# Side-chain replacements in a minibinder against an mRNA interferase

The target was an mRNA interferase from Pseudomonadota: MTTTVDEPLLSSGDLVWVDLRPTKGHEQAGVRPAVVLTDSAFHQRNATAIICPITSYTRPWPTKVILPAGLPVAGAVLADQIRCVDRSSRGFRRVGAVPASVLAEIRLKVALLIGAVTDAEFSGSAP

The starting minibinder was: SKNFFGFSDENFEEFFKVMEGWSMEDAKEEIEEALEEFPDRLSDDEKEEAKELLKLPDTAENRRKSRRFLARLMRKQFPDSEAINRYLEEN

Modelled complex:
């Protein structure tokens, strides 16, 4: 029986604040923003989530997806900093979700980085 | 804000064109991000180089040094890119 109070399951594309600090958080205490990649069906059967952290540094870089204005979190998604984290031992506070197009862009960059899609298969434009 | 989509050599060449327009302050922001967000991916020598670059004044030579440093970090992620290797050979 899943509880219906206070702990809704996270979904892919969710924007969260999560404690990603290891025990060595000397200069930066507290939680960091992140985007959730795993979906609610996965979370229903697993205590982990796969996430990408979000940096406040919005200067363009090839592995970033810069978040559009108007979201509850400002910044850029670090697609190359993908992490698997335990939801039960870390506080997750959901604050919204990215648009579907942004989630698709994050997923594509991850897929390119891990070799699931090649740059040849993803040729953007011709001269 | 502008997203660079994909990791083709064409995309890297376009990124380098944008990076050539950066001030030293722009480059330093990216170097600071590397130290803050990716410390485990920098060698001790690279951390020291980054800290030294953060002290430098804005000159054409220092902007070039900073761009080279950032391009070397990018090469670590994409070691087979001809565009990144060419940039480092030419700059």

All structures and effects on binding were predicted by computation, not measured.

## Trial 1: S1→E

The binder's first residue, S1, lay in a loop and grazed target I66. By the model's reckoning, the S1→E variant bound about as well as the starting design, which was retained. Glutamate only brushed target P60 and I66, neither of which could pair with its charge.

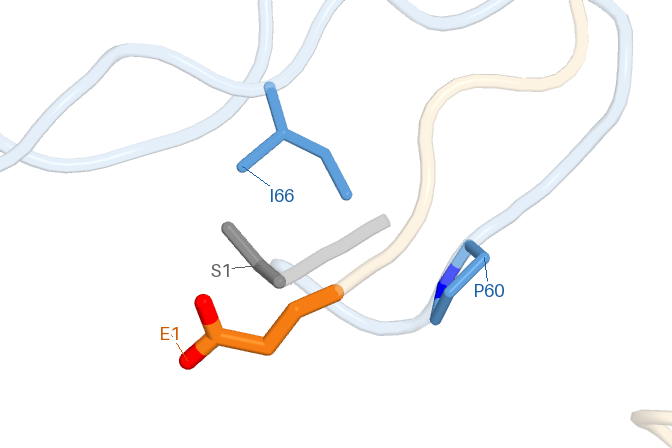
The binder's S1→E replacement, with the old side chain in gray, the new one in orange, and target P60 and I66 in blue. In every panel, a dashed line is a polar contact in that particular model; the text follows the consensus of the predictions, so the two can differ.

## Trial 2: F38→Y

Binder loop residue F38 rested against target L78 and Q81. The F38→Y variant was predicted to associate more readily and became the best design so far. Tyrosine lay against target D80 and Q81 and hydrogen-bonded to D80. Nearby, binder E32 and E36 settled onto target Y57, and binder E37 gained a backbone hydrogen bond with target Q81. The hydroxyl probably helped by giving the carboxylate a partner without sacrificing the ring.

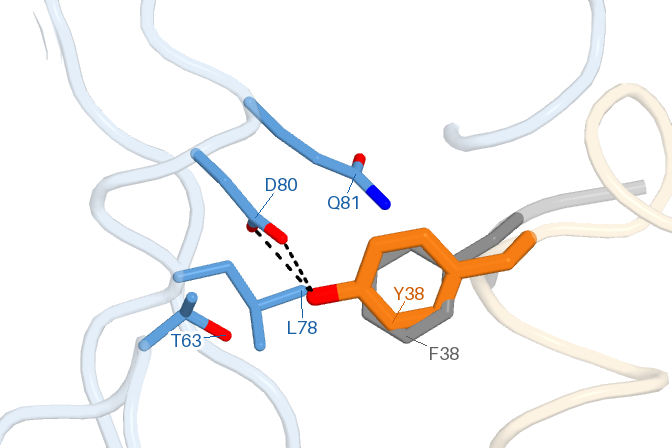
F38→Y beside target T63, L78, D80 and Q81.

## Trial 3: K2→Y and F5→D

In the binder's opening loop, K2 skimmed target P60 and I66, while F5 packed against target E105 and F122. Replacing both brought no predicted gain or loss, and the pair was set aside. Y2 grazed target P60, and D5 target L108. Binder N3 gained a hydrogen bond to target E105 and binder F4 reached target W61 and P62, although binder W22 left W61. These shifts may have offset the missing ring.

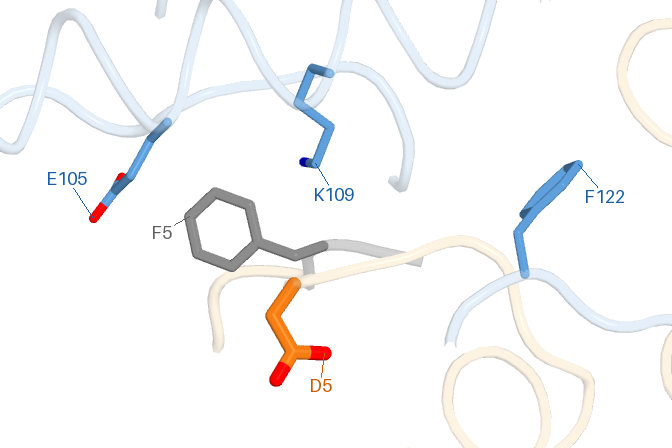
F5→D beside target E105, K109 and F122.

## Trial 4: F5→P and M74→L

Binder F5, still against target E105 and F122, was replaced together with M74, which met target W61 and P62 from helix 4. The modelled interaction benefited, and both replacements were carried forward. Leucine kept methionine's partners, proline lightly touched target L108, K109 and L112, and binder F4 gained packing against W61 and P62. Proline may have stiffened the loop, or leucine fitted more snugly, but their contributions could not be separated.

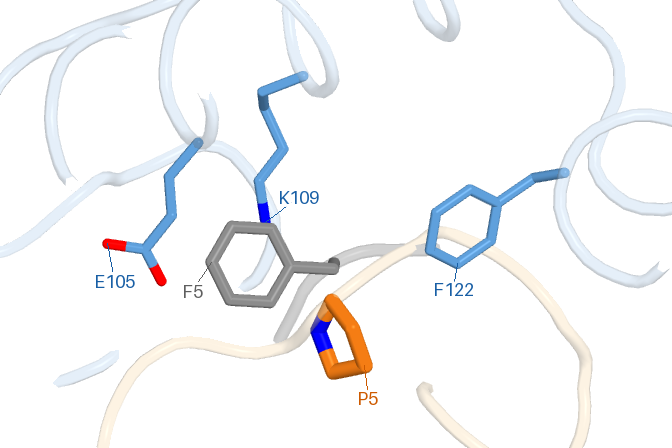
F5→P beside target E105, K109 and F122.

## Trial 5: F15→I

F15, in binder helix 1, lay against target W61 and P62. The model judged the F15→I variant a weaker binder than the best design so far, and F15 stayed. Isoleucine reached only P62. Binder M19 moved onto W61, but binder L70 left it, and the binder's D26 backbone hydrogen bond and E30 salt bridge, to target R59 and K64 respectively, disappeared. A shorter, branched side chain apparently could not cover what the flat ring had.

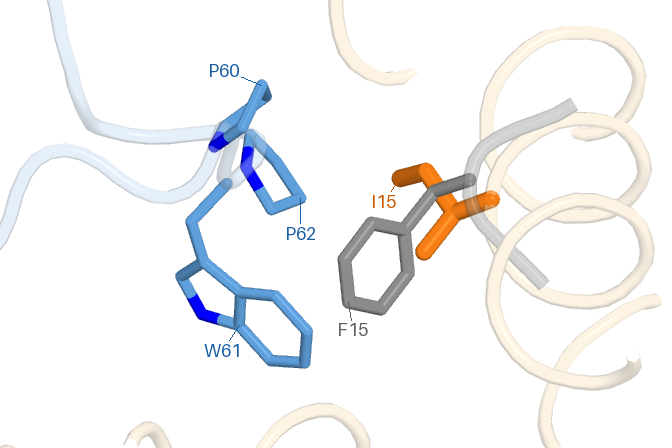
F15→I beside target P60, W61 and P62.

## Trial 6: K2→A

Binder K2 made only glancing contact with target P60 and I66. The K2→A variant was expected to associate about as readily as the best design so far and was not adopted. Alanine still brushed P60, while binder F4 lost target W61. The long, charged lysine seemed to contribute little.

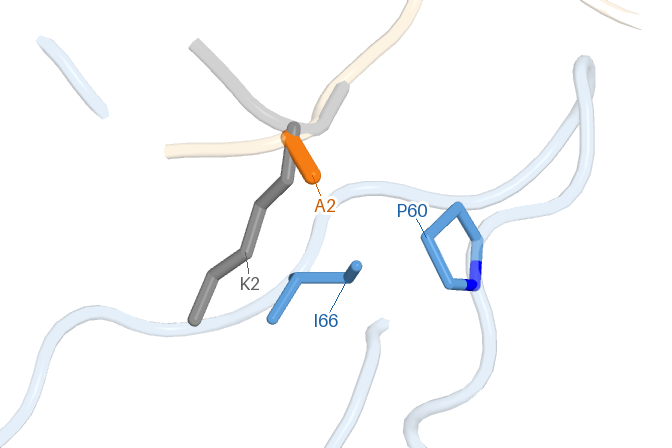
K2→A beside target P60 and I66.

## Trial 7: F15→W

Binder F15, resting on target W61 and P62, was exchanged for tryptophan. The variant was dropped because it was predicted to bind worse. Tryptophan kept the same partners, and binder S8 gained packing and a backbone hydrogen bond with target D119, but binder F4 lost W61. Taken with isoleucine, this suggested a space suited to phenylalanine's size and shape.

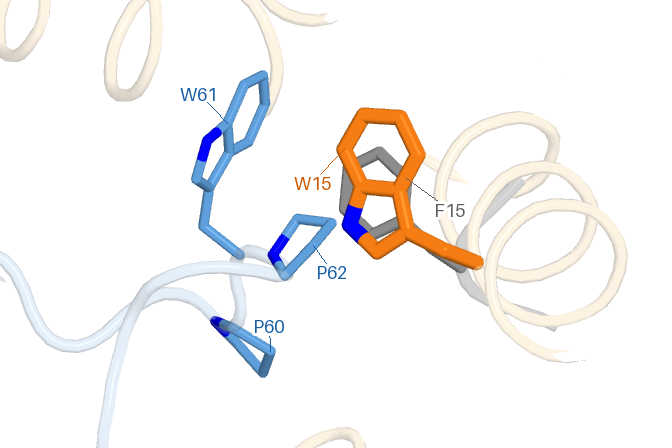
F15→W beside target P60, W61 and P62.

## Trial 8: G6→D

G6, in the binder's opening loop, lightly touched target K109, L112 and D119. The computed interaction was essentially unaffected by G6→D, so glycine remained. Aspartate packed against target F122 but sat near the like charge of D119, and the effects may have cancelled.

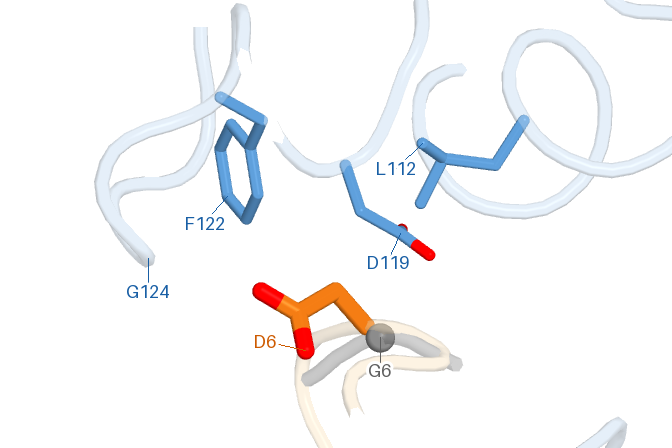
G6→D beside target L112, D119, F122 and G124.

## Trial 9: Y38→L and R41→Y

Binder Y38 lay against target D80 and Q81 and hydrogen-bonded to D80, while R41, in the same loop, formed a salt bridge with that aspartate. In the model's estimate, the double variant bound more weakly than the best design so far, and it was discarded. L38 retained only Q81, Y41 merely grazed it, and binder E37 lost its backbone hydrogen bond there. Binder F4 also left target W61. Abandoning D80 was the likely cost, though neither replacement could be blamed alone.

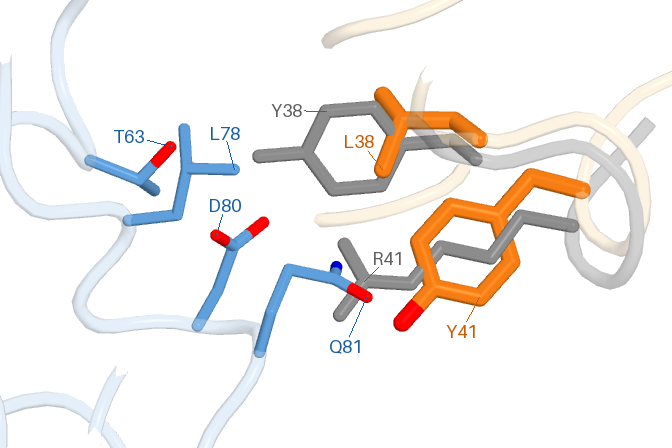
Y38→L and R41→Y beside target T63, L78, D80 and Q81.

## Trial 10: E30→S

E30, in binder helix 2, leaned on target W61 and formed a salt bridge with target K64. The E30→S variant was predicted to associate more readily and became the best design so far. Serine only skimmed target R59. Binder Q77 gained a hydrogen bond to W61, while binder W22 left that ring and binder D26 lost its backbone hydrogen bond to R59. The contacts alone did not explain the gain. Removing a charge beside W61, on an already acidic helix, may have outweighed the salt bridge.

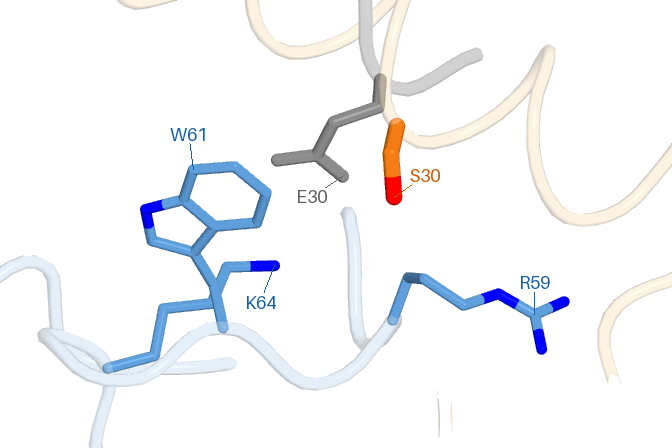
E30→S beside target R59, W61 and K64.

## Trial 11: S30→D

Binder S30, in light contact with target R59, was changed to aspartate. The modelled interaction suffered, and serine stayed. Aspartate packed against R59 and formed a salt bridge with it, and binder D26 regained its backbone hydrogen bond there, but binder E32 lost target Y57. With glutamate and aspartate both behind serine, a carboxylate here seemed to cost more, perhaps in shedding water, than ion pairing repaid.

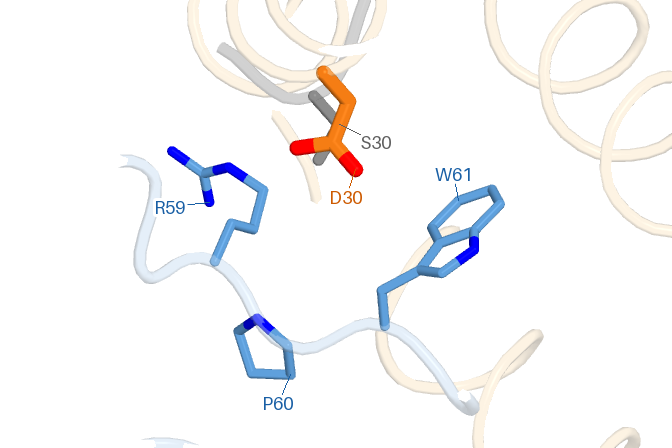
S30→D beside target R59, P60 and W61.

## Trial 12: D40→L and L74→F

Binder loop residue D40 grazed target H26, and L74 in helix 4 sat against target W61 and P62. The double variant was dropped, with far worse predicted binding. L40 made no stable target contact, F74 kept leucine's partners, and binder D26 regained its backbone hydrogen bond to target R59. These contacts did not account for so large a loss. The ring may have crowded its site, or the loop may have needed aspartate.

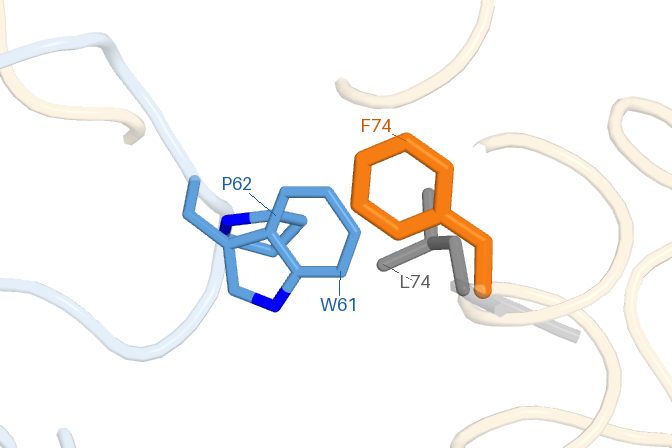
L74→F beside target W61 and P62.

## Trial 13: E32→R

E32, in binder helix 2, rested on target Y57. By the model's reckoning, the E32→R variant bound about as well as the best design so far, which stood. Arginine rested on Y57 too, suggesting that the contact depended on the side chain's hydrocarbon stem more than its charge.

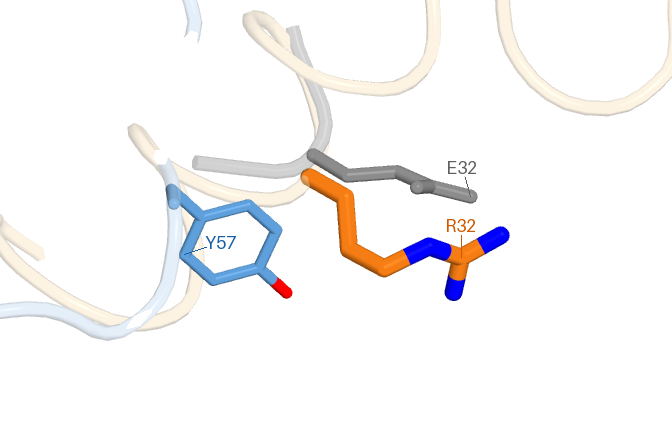
E32→R beside target Y57.

## Trial 14: N3→F

Binder loop residue N3 lay along target V65 and I66 and hydrogen-bonded to the I66 backbone. The N3→F variant was computed to associate about as readily as the best design so far and was not kept. Phenylalanine gave up those contacts and only brushed target K109, while binder F4 lost target W61. The contacts left this tolerance unexplained.

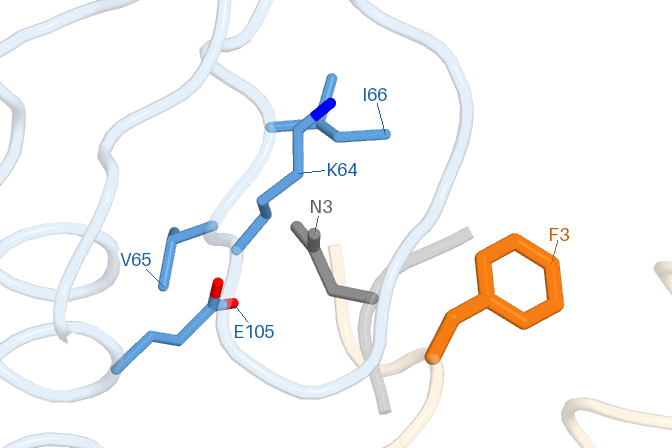
N3→F beside target K64, V65, I66 and E105.

## Trial 15: E29→Q

E29, in binder helix 2, packed against target Y57 and formed a salt bridge with target R59. E29→Q offered neither gain nor loss in predicted binding, so glutamate remained. Glutamine lay against R59 and hydrogen-bonded to it, so a neutral polar partner apparently sufficed.

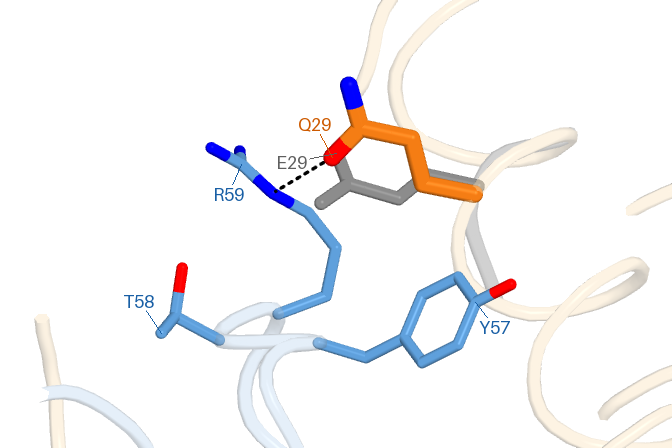
E29→Q beside target Y57, T58 and R59.

## Trial 16: N3→L

Binder N3, still against target V65 and I66 and bonded to the I66 backbone, was replaced with leucine. The predicted interaction was essentially unchanged, and asparagine stayed. Leucine shifted to target P60, and binder F4 again lost target W61. As with phenylalanine, the hydrogen bond appeared dispensable.

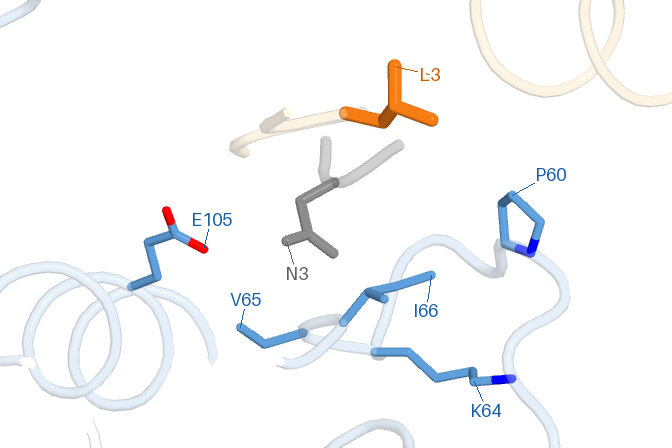
N3→L beside target P60, K64, V65, I66 and E105.

## The combined replacements: F5→P, E30→S, F38→Y and M74→L

The best design overall came from trial 10. It had a confidently modelled interface and was predicted to bind far better than the start.

Its sequence was: SKNFPGFSDENFEEFFKVMEGWSMEDAKESIEEALEEYPDRLSDDEKEEAKELLKLPDTAENRRKSRRFLARLLRKQFPDSEAINRYLEEN

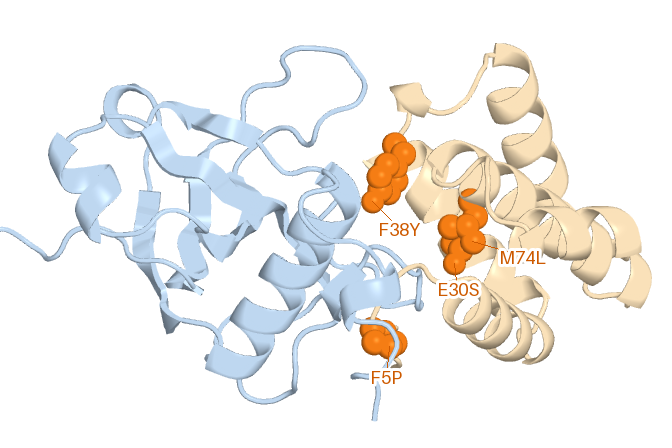
The whole final complex, with the target in pale blue, the binder in pale orange, and side chains that differ from the start as orange spheres.

## What the target asked of a binder

The predictions favored closely fitted hydrophobic cover over target W61 and P62, supplied by binder F4, F12, F15, L70 and L74. Binder F7 and F78 extended it to target T63 and L113. Position 15 preferred phenylalanine to isoleucine or tryptophan. Leucine at 74 and proline at 5 were favored as a pair.

Around that patch, the favored design offered polar partners: binder Y38, R41 and Q77 for target D80, and binder D26, E29, E33 and E37 for target R59, K64 and R32. Position 38 did best with a ring able to donate a hydrogen bond, and position 30 with small, neutral serine. Many other interface residues were never varied, so their roles rested on modelled contacts alone.

The predictions argued against an acid at binder position 30, even one forming a salt bridge, against removing Y38 and R41 together, and most strongly against combining D40→L with L74→F. The replacements tried at binder positions 1, 2, 3, 6, 29 and 32 made little predicted difference.